Client: A loop tryptophan stands out at this site on bacterial holo-[acyl-carrier-protein] synthase. The target sequence is: MIIAIGIDLIEISRIEEVFSRQGERFARRVFTDAEVEYCEARASRFASYAARFAAKEAAMKALGTGWADGIAWRDIEVVRDERGTPSLELRGRALARLAEVGASKAHLSLTHSNDLAMAQVILEA

The starting nanobody is: DVQLVESGGGLVHPGGSLRLSCAASGRTLSIIAVGWFRQAPGKDREFVAAINWSGTSTYYADSVQGRFTISRDNDKNSVYLQMNSLKPEDTAVYYCAAQLLRLSPSEPEDYDYWGRGTQVTVSS

Backbone model:
């Protein structure tokens, strides 16, 4: 049963601007070490970062969380399986919130084109 | 690029009121949120209040809750801080700042653009 849906769309150039202004501190605050390692290996590194930021925002929207509800961005991680398919791994407060809304799984789809990155998250019971 | 200009500061007696304005210009469609911070002499810059750009969510530091109100005027690309029941400890330079991504409302390091500040002095 579908419990909730979240979607987010972000300009890749906005992510790039924030990196230029905040530097490594932004990366460490928002992305796990594994996410940074993956994104830095991509030719389109800012597109990969933007897609992951969009994934975290989409997950927070699906979980029904507010701007200051205490969920860490790093507790919502985009991981990849051996085929390279992206998925979400939730930890800490994000994982607790998943259970509170009655969901057991979060599904993820990512894409980017030109200056836009998008993520969709579906919570399933 | 975003430019932020504060106005409305001044001298006021304890218990008085002031309204600060923050006018945004440039790439204002990039703004996600605006916050007010203040810095008294010899102290660190501290969070005062924040509002998202749509005007639907507001947050306040405990020290100003119930006395200060943040609001937004969409037509003027402006954010206001109504400061009531002012106290000597509210004396500071007040800065407005803008976020480009939805990060913490209260963390100054999460704000990308800053105004030059306006002085507020509360003295008898």
């Amino acid at each position: 049963m579908i419990i909730a849906i979240g979607i987010d769309l972000i300009e890749i150039s906005r992510i790039e601007e924030v990196f230029s202004r905040q530097g490594e501190r932004f990366a460490r605050r928002v992305f796990t070490d594994a996410e940074v390692e993956y994104c830095e290996a991509r030719a389109s590194r800012f597109a990969s970062y933007a897609a992951r930021f969009a994934a975290k925002e989409a997950a927070m929207k699906a979980l029904g969380t507010g701007w200051a509800d205490g969920i860490a961005w790093r507790d919502i991680e985009v991981v990849r399986d051996e085929r390279g398919t992206p998925s979400l791994e939730l930890r800490g407060r994000a994982l607790a919130r998943l259970a509170e809304v009655g969901a057991s799984k979060a599904h993820l789809s990512l894409t980017h084109s030109n200056d836009l990155a998008m993520a969709q998250v579906i919570l399933e019971a | 690029d975003v430019q932020l200009v504060e106005s409305g500061g001044g001298l006021v007696h304890p218990g008085g009121s002031l309204r600060l304005s923050c006018a945004a210009s440039g790439r204002t469609l990039s703004i996600i949120a605006v916050g007010w911070f203040r810095q008294a002499p010899g102290k660190d810059r501290e969070f005062v209040a924040a509002i998202n750009w749509s005007g639907t969510s507001t947050y306040y530091a405990d020290s100003v809750q119930g006395r200060f109100t943040i609001s937004r005027d969409n037509d003027k690309n402006s954010v206001y801080l109504q400061m009531n029941s002012l106290k000597p400890e509210d004396t500071a330079v007040y800065y407005c700042a803008a976020q480009l991504l939805r990060l913490s409302p209260s963390e100054p390091e999460d704000y990308d653009y800053w105004g030059r500040g306006t002085q507020v002095t509360v003295s008898s």

Consultant: That is target W67, which meets all three binder CDRs. Nearby, target V18, F26 and F53 form a hydrophobic patch among charged residues. Numbering is sequential, following no antibody scheme, and every substitution is in the binder. Structures and outcomes alike are computed, with no measurement behind them.

Client: Would you expect S to W at position 30, with L to V at position 101, to help engagement?

Consultant: Yes, it should help, and this becomes the incumbent. In CDR1, W30 keeps serine's backbone hydrogen bond to target R14 and adds packing against S13, R14 and E17. In CDR3, V101 reaches less far than leucine but retains target V18, F26 and F53. Neither substitution can be credited alone.

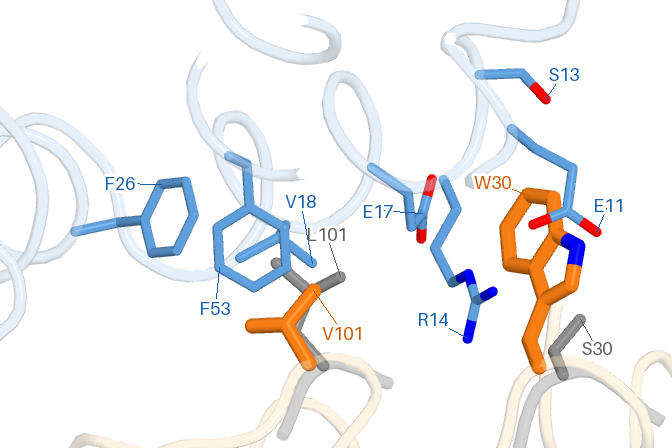
Substitutions at 30 (S to W) and 101 (L to V), old side chains gray and new orange, with target R14, E17, V18 and F26 in blue. Each close-up shows one of several predicted models, with close polar atoms joined by dashes; the text goes by what most predictions agree on, which may be fewer bonds.

Client: Does I to L at position 32, with Y to V at position 59, leave predicted affinity intact?

Consultant: No, predicted affinity drops. Position 32 still only grazes target R14, but CDR2's V59 loses tyrosine's contact with target A68 and hydrogen bond to the W67 backbone. Binder W30 also loses its backbone bond.

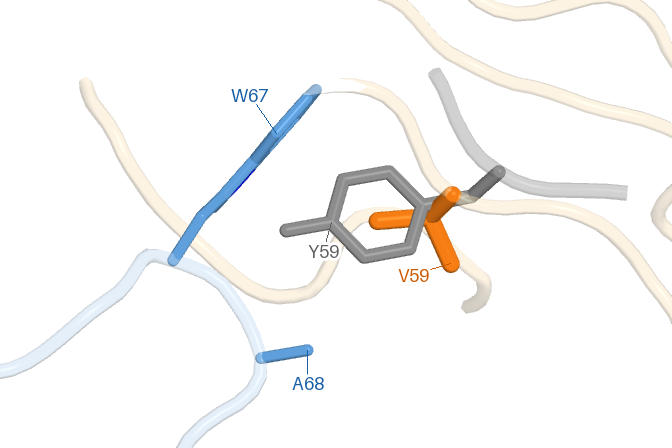
Y to V at position 59, with target W67 and A68.

Client: With D to G at position 110, would the complex be more or less stable?

Consultant: Less stable, by prediction. Glycine cannot keep this CDR3 aspartate's salt bridge to target R29, which probably explains the loss.

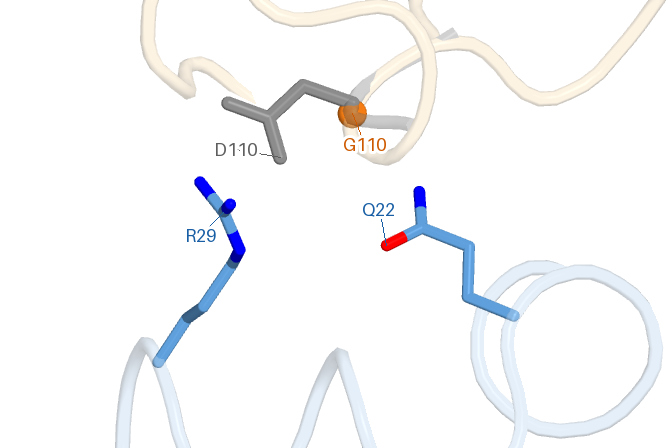
D to G at position 110, with target Q22 and R29.

Client: Can you tell me whether I to V at position 32 improves predicted affinity?

Consultant: No, computed affinity is steady, so the incumbent stays. Both side chains merely brush target R14.

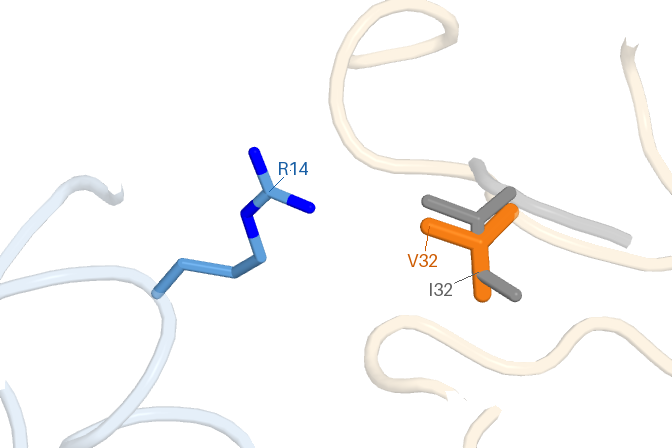
I to V at position 32, with target R14.

Client: Should I to V at position 51, with N to Y at position 52, help engagement?

Consultant: No, modelled engagement seems unaffected. Both CDR2 positions lose some contact with target W67, as do binder A33 and L103. The contacts don't explain why this is tolerated.

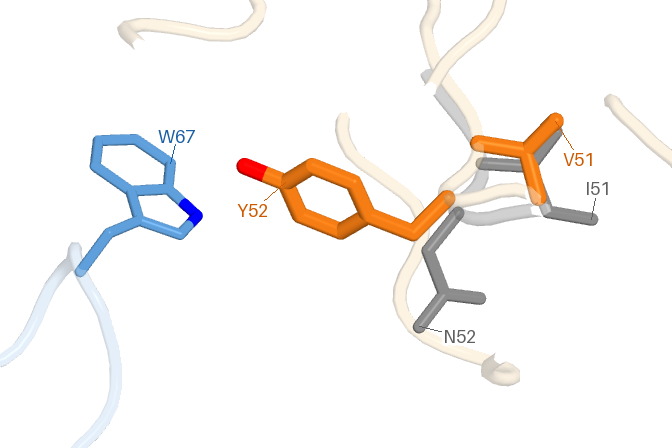
I to V at position 51 and N to Y at position 52, with target W67.

Client: Does Y to V at position 111 preserve expected affinity?

Consultant: No, predicted affinity drops sharply. This CDR3 tyrosine hardly meets target Q22 and W67, and valine makes no lasting contact. Binder L103 loses its backbone bond to target W67, so the ring may support the loop's shape.

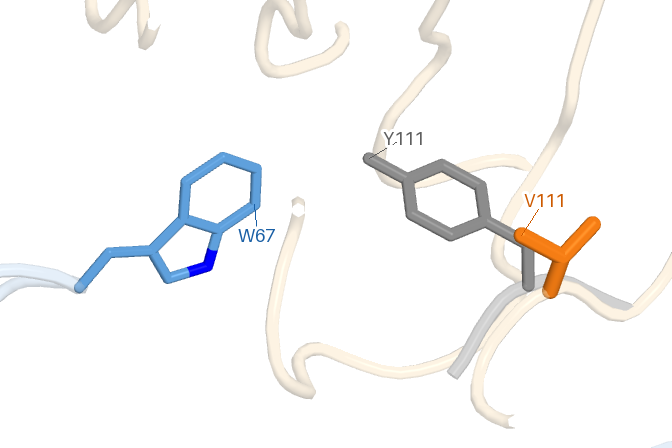
Y to V at position 111, with target W67.

Client: Would E to R at position 109 make the complex more or less stable?

Consultant: About equally stable, as modelled. Arginine brings like charge near target R25 but keeps the packing and backbone hydrogen bond there, which may matter more than charge.

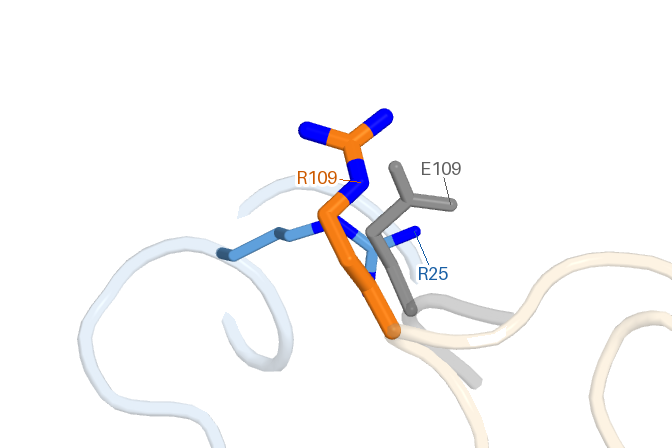
E to R at position 109, with target R25.

Client: Does L to Q at position 103, with D to F at position 112, improve computed affinity?

Consultant: No, it is predicted to fall steeply. Q103 gains a hydrogen bond to target Q22 but gives up F26 and W73, aromatics that probably prefer leucine. F112 trades aspartate's hydrogen bond to target Q22 for more packing. Either substitution could be responsible.

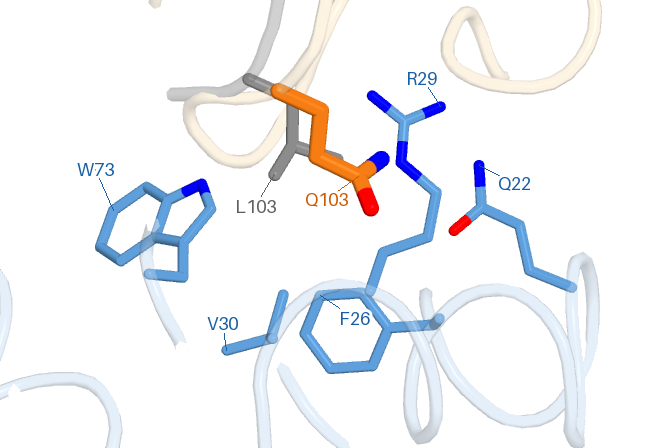
L to Q at position 103, with target Q22, F26 and W73.

Client: Would you expect L to S at position 29, with I to W at position 32, to help?

Consultant: Yes, it should, and both CDR1 substitutions join the incumbent. W32 reaches target W67, which isoleucine does not, while position 29 goes from no lasting contact to skimming target R14. Binder R102 also gains target M60. Aromatic packing is a plausible cause, though not isolated here.

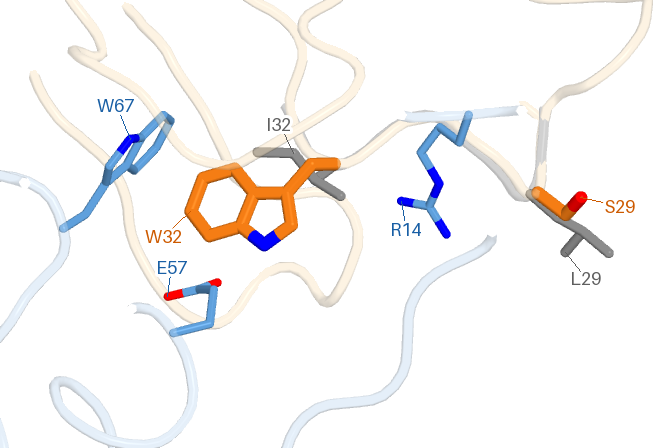
L to S at position 29 and I to W at position 32, with target R14, E57 and W67.

Client: Does S to A at position 104, with D to N at position 112, leave modelled affinity intact?

Consultant: No, modelled affinity drops. Alanine, like serine, scarcely reaches the target. N112 keeps the backbone bond to target R21 but loses the packing there and the Q22 hydrogen bond. Binder L103 also slips off target F26 and W73.

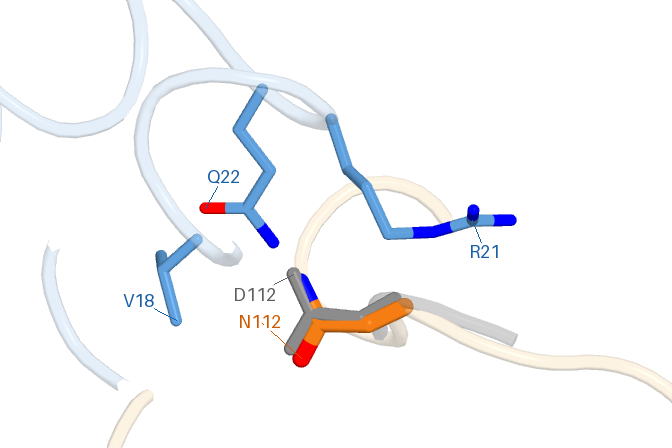
D to N at position 112, with target V18, R21 and Q22.

Client: With P to L at position 105, is the complex more or less stable?

Consultant: Less stable, in the prediction. Proline rests against target W67 and A68; leucine keeps only W67, and binder Y59 loses A68 too. Proline's rigidity may hold this stretch of CDR3 in place.

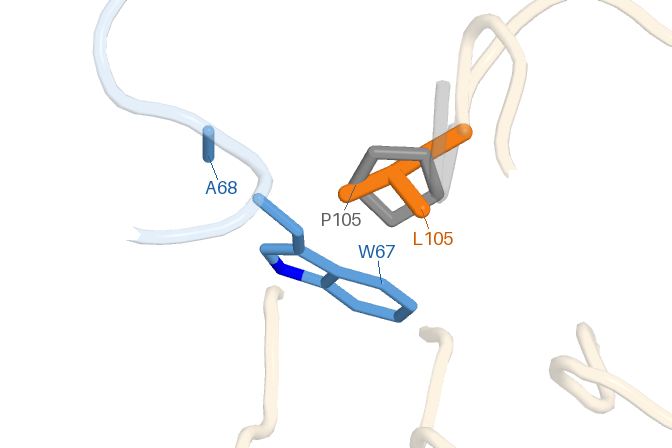
P to L at position 105, with target W67 and A68.

Client: Tell me whether W to S at position 30, with V to F at position 101, improves predicted affinity.

Consultant: No, computed affinity drops greatly. Serine gives up tryptophan's packing against target S13, R14 and E17. F101 reaches target I10, R14 and I15 but loses F26. This trial cannot separate the two effects.

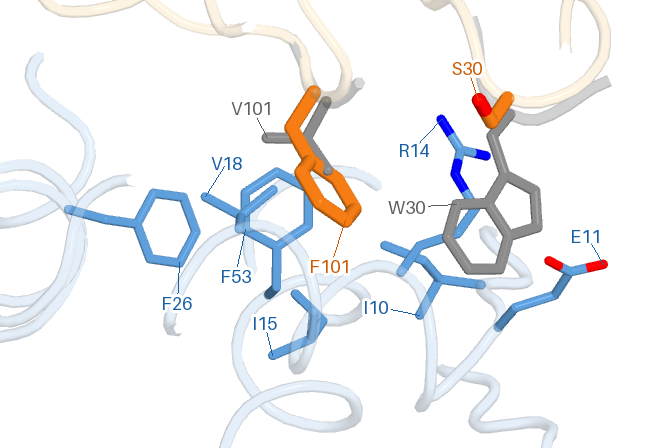
W to S at position 30 and V to F at position 101, with target I10, R14, F26 and F53.

Client: Would you expect S to Y at position 104 to help engagement?

Consultant: Yes, it should help, and it enters the incumbent. Serine only skirts target R29 and W67, whereas tyrosine lies against R29 and W73. The ring's broad surface apparently outweighs binder R102 losing target W73 and binder E109 losing its backbone bond to target R25.

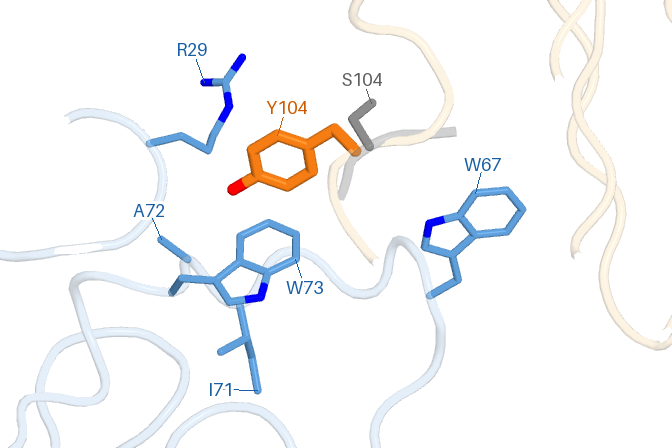
S to Y at position 104, with target R29, W67 and W73.

Client: Does V to N at position 101 leave expected affinity intact?

Consultant: No, predicted affinity plunges. Asparagine retains target F53 but loses V18 and F26. A polar amide probably suits this hydrophobic patch poorly.

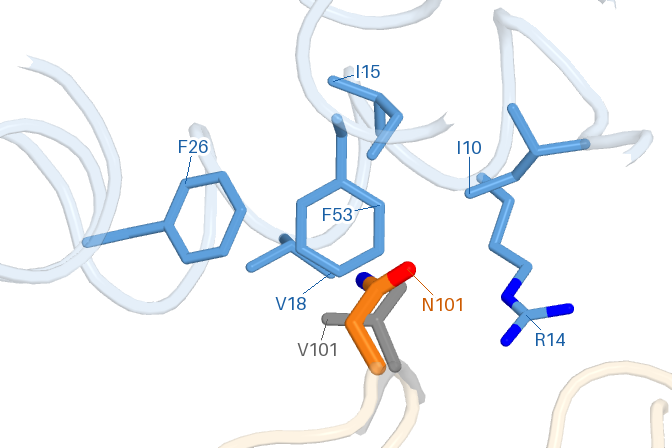
V to N at position 101, with target V18, F26 and F53.

Client: Would W to L at position 32, with E to D at position 107, raise or lower stability?

Consultant: The modelled complex is far less stable. D107 in CDR3 turns a faint contact with target R29 into a salt bridge, but L32 loses target W67 and binder P105 loses target A68. The bridge seemingly cannot replace that packing.

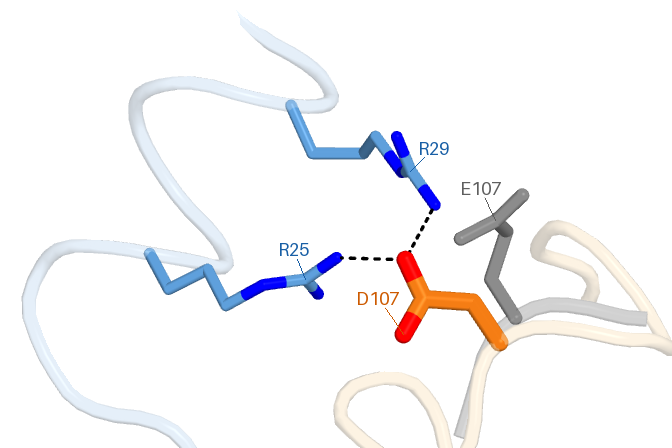
E to D at position 107, with target R25 and R29.

Client: Does S to T at position 29, with Y to T at position 111, improve computed affinity?

Consultant: No, a large drop is predicted. Neither position has much target contact before or after, yet binder L103 and Y104 lose target W73, and binder P105 loses target A68. This again suggests that Y111 supports CDR3.

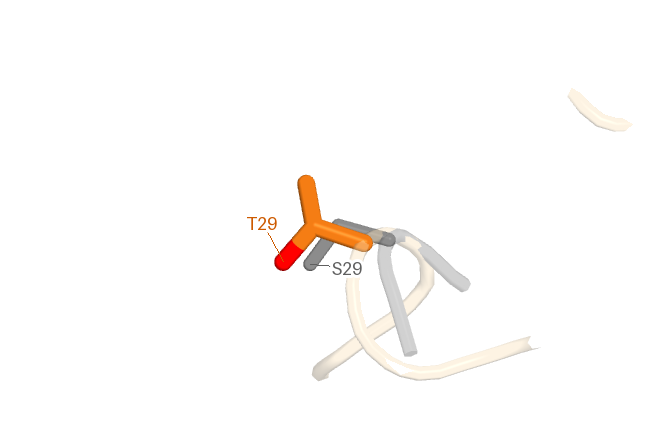
S to T at position 29, with no target residue near enough to draw.

Client: Should V to P at position 101, with R to L at position 102, help engagement?

Consultant: No, it should hinder engagement severely. P101 loses target F53. L102 keeps target W67 but loses M60 and the E57 salt bridge. Binder W32 and Y59 also leave target W67, suggesting a wider rearrangement.

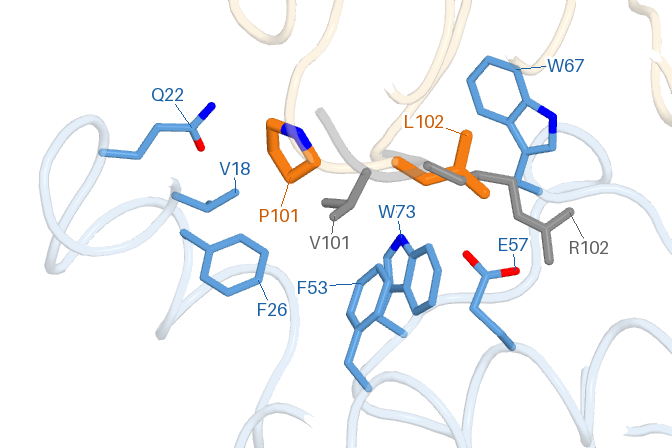
V to P at position 101 and R to L at position 102, with target F26, F53, E57 and W67.

Client: Does R to F at position 102, with D to N at position 110, preserve predicted affinity?

Consultant: No, expected affinity falls heavily. The neutral replacements remove the salt bridges to target E57 and R29, respectively, and binder W32 and A33 lose target W67. Lost charge pairing is a likely contributor.

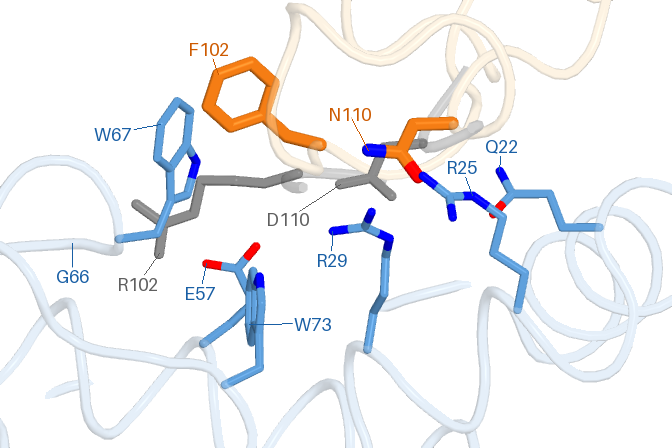
R to F at position 102 and D to N at position 110, with target R29, E57 and W67.

Client: Which design is best overall?

Consultant: The incumbent carrying S29, W30, W32, V101 and Y104 is predicted to be far better than the start, with a confidently modelled interface: DVQLVESGGGLVHPGGSLRLSCAASGRTSWIWAVGWFRQAPGKDREFVAAINWSGTSTYYADSVQGRFTISRDNDKNSVYLQMNSLKPEDTAVYYCAAQLVRLYPSEPEDYDYWGRGTQVTVSS

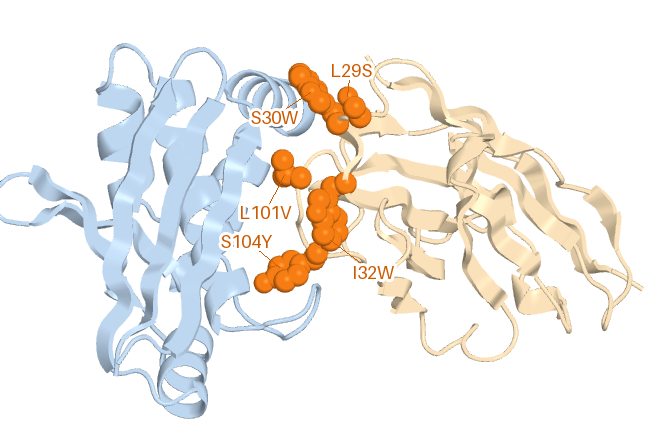
The final complex, target pale blue and binder pale orange, with side chains that differ from the start as orange spheres.

Client: What does this target want from a binder?

Consultant: The predictions favor large aromatics at binder positions 30, against target S13, R14 and E17; 32 and 59, around target W67; and 104, against target R29 and W73. Of these, only 104 has its benefit isolated. They also favor hydrophobic V101 and L103 against target F26 and its neighbors, with P105 beside target W67 and A68. For polar partners, they favor binder R102 with target E57, binder D110 with target R29, and binder D112 with target R21 and Q22.

They argue against polar side chains at binder 101 or 103, neutralizing those charged binder positions, and shrinking binder Y111, which seems to matter despite hardly touching the target.